# Fitting a minibinder to a VOC domain-containing protein

The surface this binder covers is a helical patch where alanine, leucine and histidine lie among charged and polar side chains. It belongs to a VOC domain-containing protein from Pseudomonadota, and the sequence here may be just one domain of it.

Target sequence: MPVKIDALDHLVINVADVDRTTDWYQKVLGMTLQVSDPGPGRAKRTSLLFGNQKINVRPKDADKVDWFTADHVMAGSDDLCFLTGSTPDEVVAHLQALGIAIEEGPVDKQGARGTLRSVYCRDPDGSLIEISSYQG

Starting minibinder, 85 residues: GYSISRILLDPKSIAAVLAQSSKTPLGVKGVDEENNLNIAAVFRKLEDGIFSATLIIFEADKDKFLATKEATLAYDPKDGAREIN

This is the structural model for those sequences.
Amino acid sequence: MPVKIDALDHLVINVADVDRTTDWYQKVLGMTLQVSDPGPGRAKRTSLLFGNQKINVRPKDADKVDWFTADHVMAGSDDLCFLTGSTPDEVVAHLQALGIAIEEGPVDKQGARGTLRSVYCRDPDGSLIEISSYQG
Amino acid sequence: GYSISRILLDPKSIAAVLAQSSKTPLGVKGVDEENNLNIAAVFRKLEDGIFSATLIIFEADKDKFLATKEATLAYDPKDGAREIN
Repeated sequence: MPVKIDALDHLVINVADVDRTTDWYQKVLGMTLQVSDPGPGRAKRTSLLFGNQKINVRPKDADKVDWFTADHVMAGSDDLCFLTGSTPDEVVAHLQALGIAIEEGPVDKQGARGTLRSVYCRDPDGSLIEISSYQG
Repeated sequence: GYSISRILLDPKSIAAVLAQSSKTPLGVKGVDEENNLNIAAVFRKLEDGIFSATLIIFEADKDKFLATKEATLAYDPKDGAREIN
């Protein structure tokens, strides 16, 4: 029988500044910071939890032998769409209150299950962030 | 913890924000200079005289995230806005 993938469990983003990124994702996207401290002699690992998924946050300059990742490590190269229960108007008010520029939207886009109502901004490294809902 | 009164000290400003938020959610930027904080707040109407405020609190100098707080406000023209949760 062929292998079939059911879901994306997690992804890794490679970033210029871990604390700057995790502060941004917490305040802007409402994610939960998780720091794994395995004790002396072991590097701490930083994750951002949301829904049933997580993002592992990797410093772009971490040693690839000690911390295996993608072949091409570049901060700001991600293009990510996140789903929210917030309305598009709430997303706009939220970004404006935070002083975050809206690059585009609210606008209709095609998502995996049909039409999304999307608002676009940039994370601290310039990765494209789409904040979307199916009911908007 | 922070309350809405630390962001919006002027009763007319609170009333205007709540009135505008009745039609569509309204984002407001606040500053607490004594504590070196920036505060982003979103207001929306829940029902007549009852509003939601979500506050995102972060350090002004380093943009460091500190906390998210939610409050429910009761508004009366006589007494102004009061937190009820």

Every structure and binding effect described here is computed, and none is measured.

At the start, the binder meets the target mainly with its strands. Binder A40, V42, I56 and F58 together cover target A93, H94, A97 and L98. Binder P25 rests against target D89 and E90, and binder F65 against target D23, Q26 and K27. Salt bridges join binder R44 to target E90 and binder D63 to target K27.

Each trial makes one or more swaps in the incumbent, the best binder design so far.

## Trial 1: G27P

Claim: the G27P variant is predicted to bind better than the incumbent. Agree or disagree?

Result: Agree, it is predicted to bind better. Glycine on the binder's second strand only grazes target A93 and A97, whereas proline settles against both and reaches Q96. Its ring probably fills spare room and stiffens the backbone. Although binder D63 loses its salt bridge to target K27, the swap is carried forward.

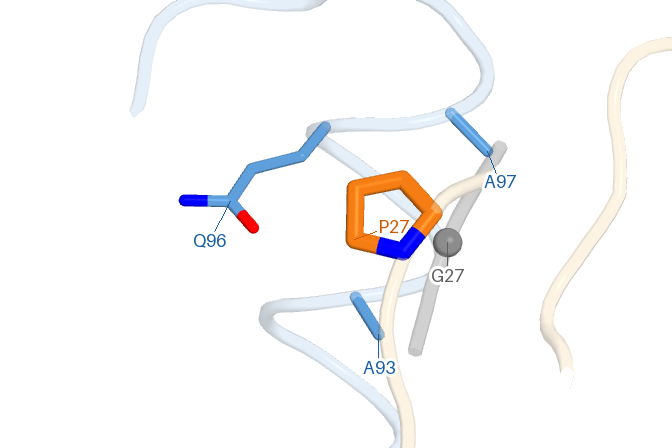
G27P beside target A93, Q96 and A97, with the old side chain gray, the new one orange and target residues blue. Each close-up shows one of several predicted models, with close polar atoms joined by dashes; the text follows the consensus of the predictions, so the two can differ.

## Trial 2: I56Y

Is I56Y harmful or helpful?

Result: Very harmful, according to the prediction. In the incumbent, this fourth-strand isoleucine leans on target L98. Tyrosine touches target H94, A97 and L98 and hydrogen-bonds to H94, but binder V42 loses its own contact with that histidine. The large ring may crowd its neighbours, so added contacts need not mean a better fit. I56 stays.

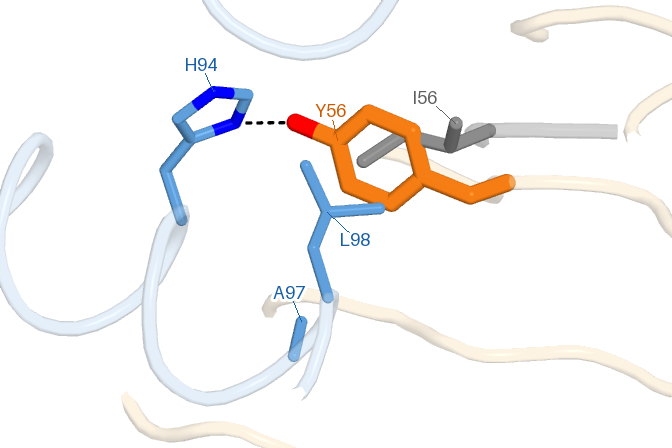
I56Y with target H94, A97 and L98.

## Trial 3: V42A and I56V

Which verdict describes the predicted binding consequence of V42A with I56V?

Result: Decline. The drop is large, and the variant cannot be placed reliably on the target. Binder V42, on the third strand, normally meets target A93 and H94, while I56 meets target L98. Shortening both plausibly hollows out the nonpolar centre, though their separate effects are unknown. Neither is kept.

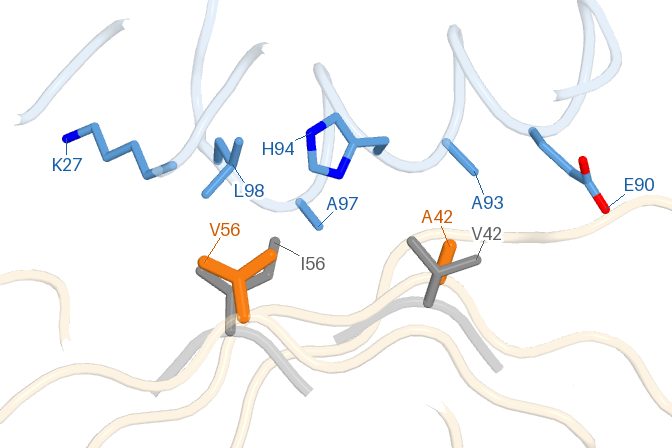
V42A and I56V near target A93, H94, A97 and L98.

## Trial 4: P11A and A40V

What impact do P11A and A40V have on binding strength?

Result: Predicted strength decreases sharply, and no dependable binding arrangement emerges. Binder P11, in the first helix, has no lasting target contact, while third-strand A40 sits against target A97. Branched valine may be too bulky there, but an effect of P11A on the fold is also possible. The incumbent stands.

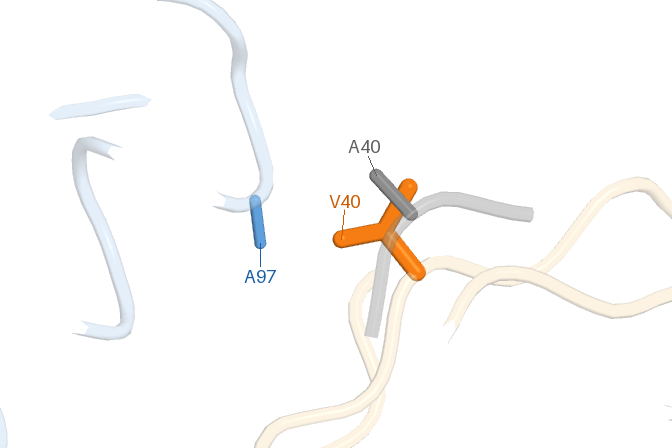
A40V beside target A97.

## Trial 5: K29R and I57L

Claim: K29R with I57L makes a better predicted binder than the incumbent. Agree or disagree?

Result: Agree, modelled binding improves. On the binder's second strand, K29 makes no persistent contact, but arginine hydrogen-bonds to the backbone of target A97. Its guanidinium group is well suited to a backbone carbonyl. Fourth-strand position 57 stays out of the interface before and after. The new bond is a plausible cause, though neither swap is tested alone. Both are carried forward.

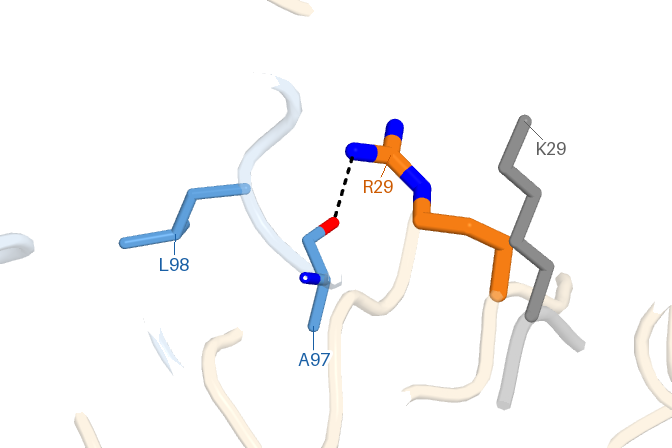
K29R with target A97 and L98.

## Trial 6: P25R and P27L

Are P25R and P27L together harmful or helpful?

Result: Severely harmful in the prediction, which leaves the binder's placement uncertain. Binder loop residue P25 lies against target D89 and E90, and P27 against target A93, Q96 and A97. Arginine might seem a natural partner for those acids, but losing both prolines probably sacrifices a compact, rigid fit. The prolines stay.

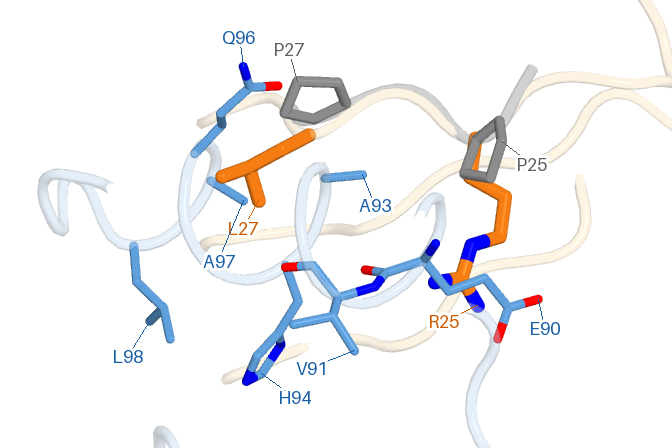
P25R and P27L laid onto the incumbent's pose, near target E90, A93, Q96 and A97.

## Trial 7: E47G, F58I and D76S

What is the expected binding consequence of E47G, F58I and D76S?

Result: Improvement. Fourth-strand F58 touches target K27 and L98, and isoleucine gives up both contacts. Binder positions 47 and 76, on the third and fifth strands, engage the target in neither form. Meanwhile, binder F65 regains a backbone hydrogen bond to target D23, seen in the starting design. Removing the ring may let that edge settle, but no single swap can take the credit. All three are carried forward.

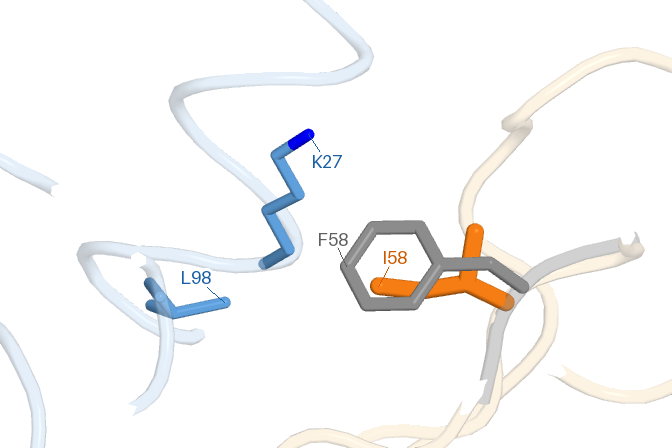
F58I with target K27 and L98.

## Trial 8: L26K and A60R

How do L26K and A60R affect binding strength?

Result: Computed strength falls steeply. Binder L26, on the second strand, just brushes target A93, and lysine loses that touch. Loop position 60 has no stable contact as alanine or arginine. Binder R29 even gains a hydrogen bond to the backbone of target Q96, so the contacts do not explain the fall. Both swaps are dropped.

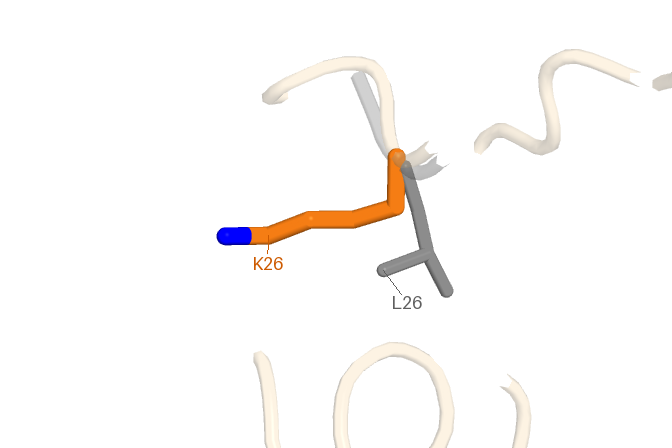
L26K, with no target residue close enough to draw.

## Trial 9: V28W and A40L

Claim: V28W with A40L is expected to bind better than the incumbent. Agree or disagree?

Result: Disagree; it is expected to bind far worse, with no convincing bound arrangement. Second-strand V28 skims target A97, and binder A40 nestles against target A97 and L98. Both replacements are much larger and may hold the sheet away from the helix. Neither is kept.

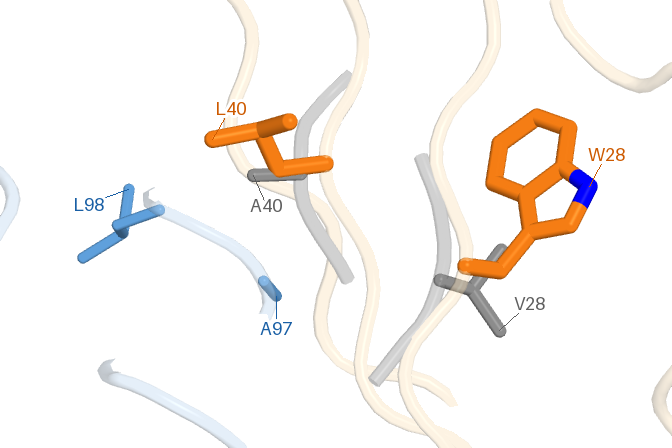
A40L and V28W beside target A97 and L98.

## Trial 10: S21D, I56T and S76D

Is the combination of S21D, I56T and S76D harmful or helpful?

Result: Harmful, by a wide predicted margin. Binder I56 now contacts target H94 and L98, whereas threonine contacts target K27 and L98. Binder P25 loses touch with target A93, although D63 recovers its salt bridge to target K27. Loop position 21 and strand position 76 remain outside the interface. That makes the smaller, more polar threonine the likeliest cause, without proving it. The incumbent stands.

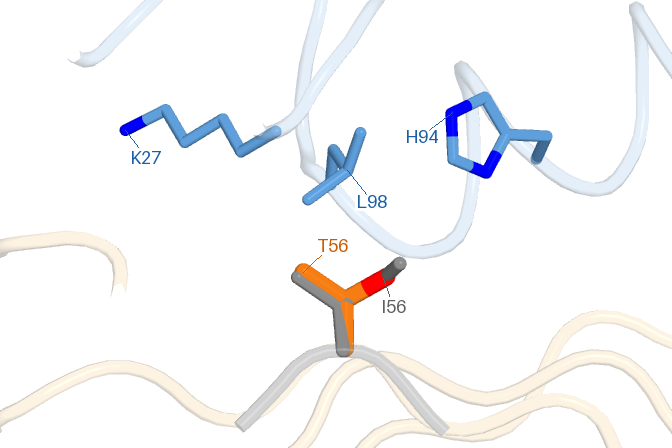
I56T with target K27, H94 and L98.

## Trial 11: P27K, I56M and F65Y

What verdict sums up modelled binding after P27K, I56M and F65Y?

Result: Decline. It is a steep one, leaving no trustworthy placement. The swaps alter three binder contact points: P27 against target A93, Q96 and A97, I56 against target H94 and L98, and fifth-strand F65 against target Q26 and K27. Flexible lysine and methionine may fit less snugly, and tyrosine adds a hydroxyl to accommodate. None is kept.

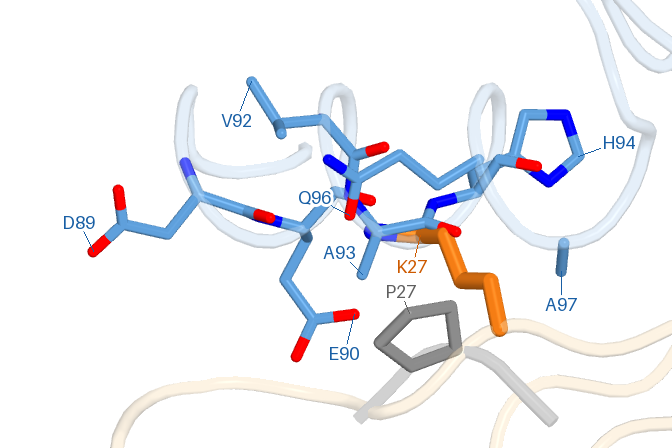
P27K laid onto the incumbent's pose, near target A93, Q96 and A97.

## Trial 12: P25F, A40M and R44N

What happens to binding strength with P25F, A40M and R44N?

Result: It is predicted to decrease greatly, and the new contacts cannot be assigned. In the incumbent, P25 meets target D89, E90 and A93, A40 meets target A97 and L98, and third-strand R44 pairs with target E90. Neutral asparagine cannot form that salt bridge, and the other swaps add bulk at close contacts. Any of these could contribute, and all are discarded.

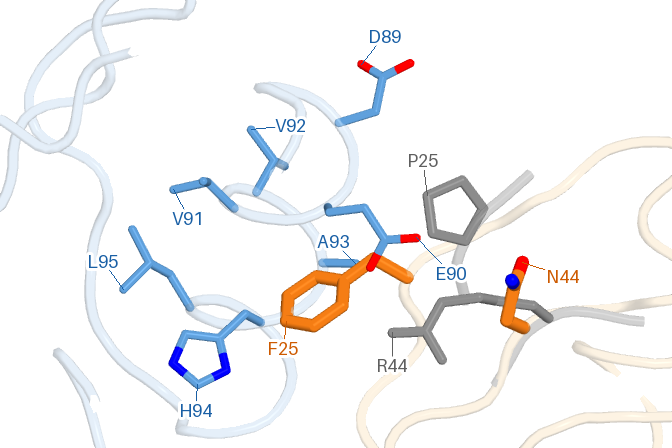
P25F and R44N laid onto the incumbent's pose, near target D89, E90 and A93.

## Trial 13: L26M, V42E and K64R

Claim: L26M, V42E and K64R together improve on the incumbent's predicted binding. Agree or disagree?

Result: Disagree; predicted binding is much worse, and the complex is poorly defined. Binder L26 and fifth-strand K64 make only glancing contact with target A93 and D23, respectively, while V42 sits against target A93 and H94. Burying a glutamate charge in valine's place is a likely cost, though it is not isolated. The incumbent stays.

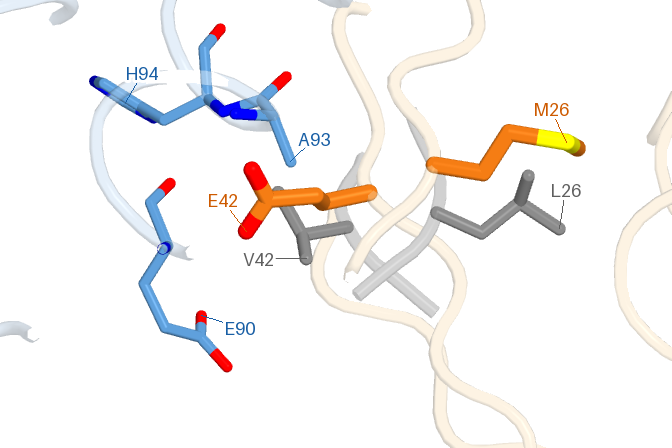
V42E and L26M laid onto the incumbent's pose, near target E90, A93 and H94.

## Trial 14: L26K

Is L26K on its own harmful or helpful?

Result: Strongly harmful in the model, which finds no reliable way to seat the binder. This swap therefore suffices for a large decline without A60R, its partner in trial 8. The faint contact between binder L26 and target A93 hardly explains that. Leucine may instead support the binder's own structure between P25 and P27, and it is retained.

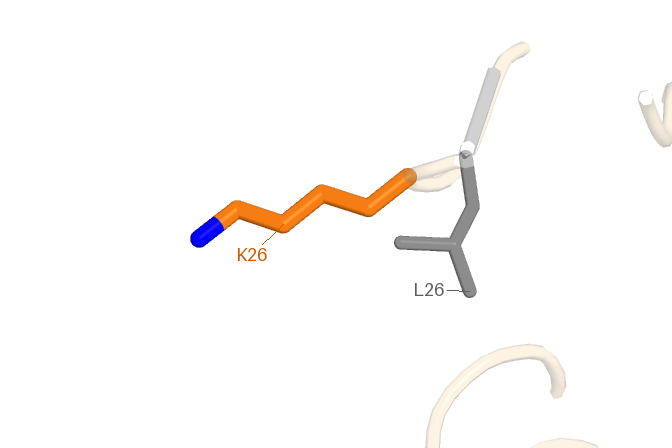
The L26K swap, with no target residue near enough to show.

## Trial 15: E59D

What is the predicted binding consequence of E59D?

Result: None. Neither acid holds a contact with the target from this fourth-strand position, and the charge is preserved. Binder R29 gains a hydrogen bond to the backbone of target Q96, while P25 slips off target A93. With the designs about equal, the incumbent remains.

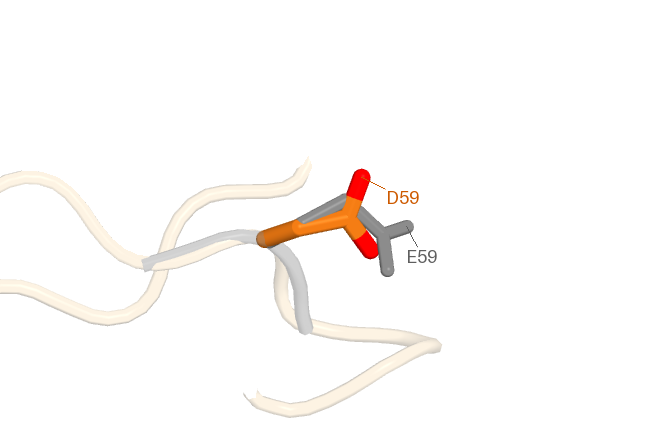
E59D, with no target residue within drawing range.

## Trial 16: P27R, I56H and F65H

What impact do P27R, I56H and F65H have on binding strength?

Result: Modelled strength decreases drastically, with no credible bound position. Binder P27 fits against target A93, Q96 and A97, I56 against target H94 and L98, and F65 against target Q26 and K27. Charged or polar replacements probably cover these surfaces less well, though the blame cannot be divided. All are dropped.

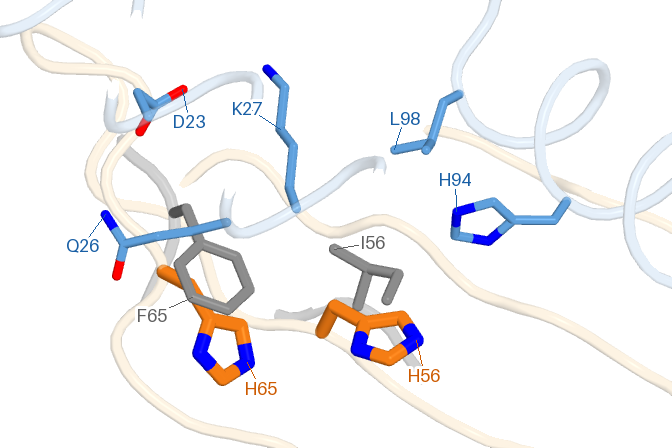
F65H and I56H laid onto the incumbent's pose, near target D23, Q26, K27, H94 and L98.

## Trial 17: I56T and A81V

Claim: I56T with A81V is a better predicted binder than the incumbent. Agree or disagree?

Result: Disagree; it is computed to bind far worse. As in trial 10, threonine trades target H94 for K27 while keeping L98, and binder P25 loses target A93. Sixth-strand position 81 has no regular contact either way. The same pattern with different companion swaps strengthens the case against I56T. Neither swap is kept.

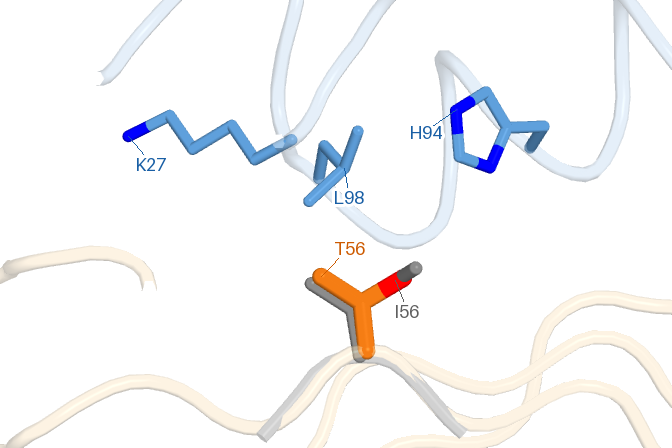
I56T beside target K27, H94 and L98.

## Trial 18: V42K, R44E and I56N

Are V42K, R44E and I56N together harmful or helpful?

Result: Very harmful, the prediction suggests, and the binder's position is unresolved. V42 and I56 ordinarily cover target A93, H94 and L98, where lysine and asparagine would probably be costly to bury. R44E also replaces the salt-bridge partner of target E90 with a like charge that may repel it. The incumbent holds.

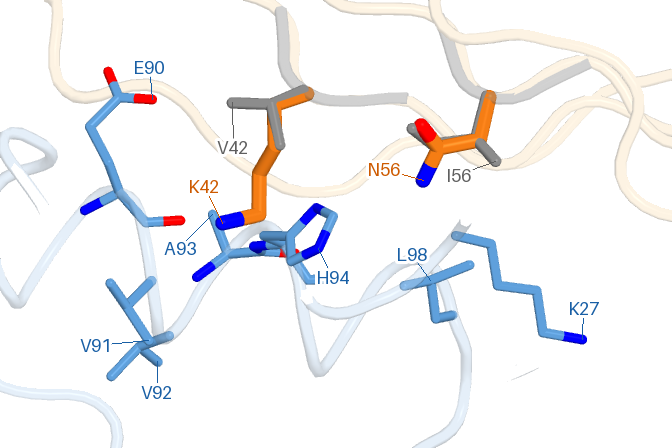
I56N and V42K laid onto the incumbent's pose, near target E90, A93, H94 and L98.

## Trial 19: P27E, R29F and I56Q

Which verdict captures the expected binding consequence of P27E, R29F and I56Q?

Result: Decline. The loss is large, and no well-defined complex is predicted. Glutamate removes the proline ring that meets target A93, Q96 and A97. Phenylalanine's side chain cannot reproduce arginine's hydrogen bond to the backbone of target A97, and glutamine brings polarity where isoleucine meets target H94 and L98. Each may contribute, and none is kept.

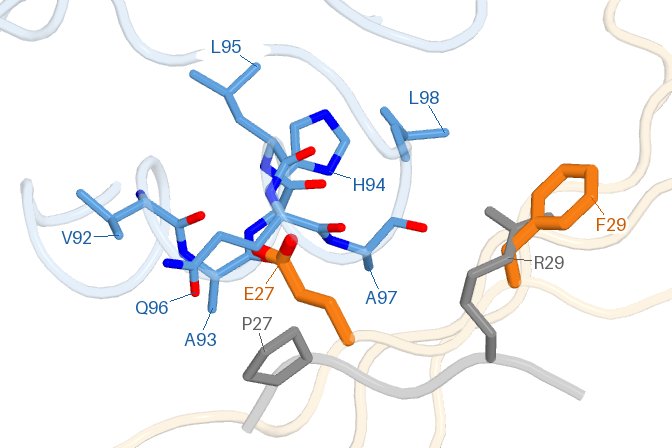
R29F and P27E laid onto the incumbent's pose, near target A93, Q96, A97 and L98.

## The final design

The best design comes from trial 7 and carries G27P, K29R, E47G, I57L, F58I and D76S. It is predicted to bind far better than the start, with a confidently modelled interface.

Final sequence: GYSISRILLDPKSIAAVLAQSSKTPLPVRGVDEENNLNIAAVFRKLGDGIFSATLILIEADKDKFLATKEATLAYSPKDGAREIN

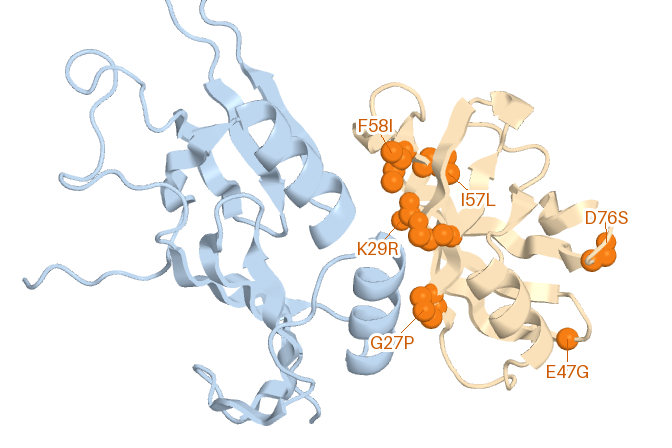
The whole final complex, with the target pale blue, the binder pale orange and side chains that differ from the start as orange spheres.

## What this target wants from a binder

The predictions favor a closely fitted nonpolar centre: small A40 against target A97 and L98, branched V42 against target A93 and H94, and I56 against target H94 and L98. Every variant that changes one of these fares much worse, although only I56Y is tested alone.

Beside that centre, they favor compact prolines, with binder P25 over target D89, E90 and A93, and P27 over target A93, Q96 and A97. G27P is the only gain traceable to a single swap. Around the rim, the favored design uses arginines, with R29 hydrogen-bonding to the backbone of target A97 and R44 pairing with target E90. Aromatic F65 covers target Q26 and K27 and makes a backbone hydrogen bond to target D23.

The predictions argue against enlarging, trimming or adding polarity to the centre, and against lysine at binder position 26, despite that position's scant contact. They favor fit over added contacts: tyrosine at binder position 56 touches more of the target and fares far worse, while a variant that gives up the contacts of F58 comes out ahead.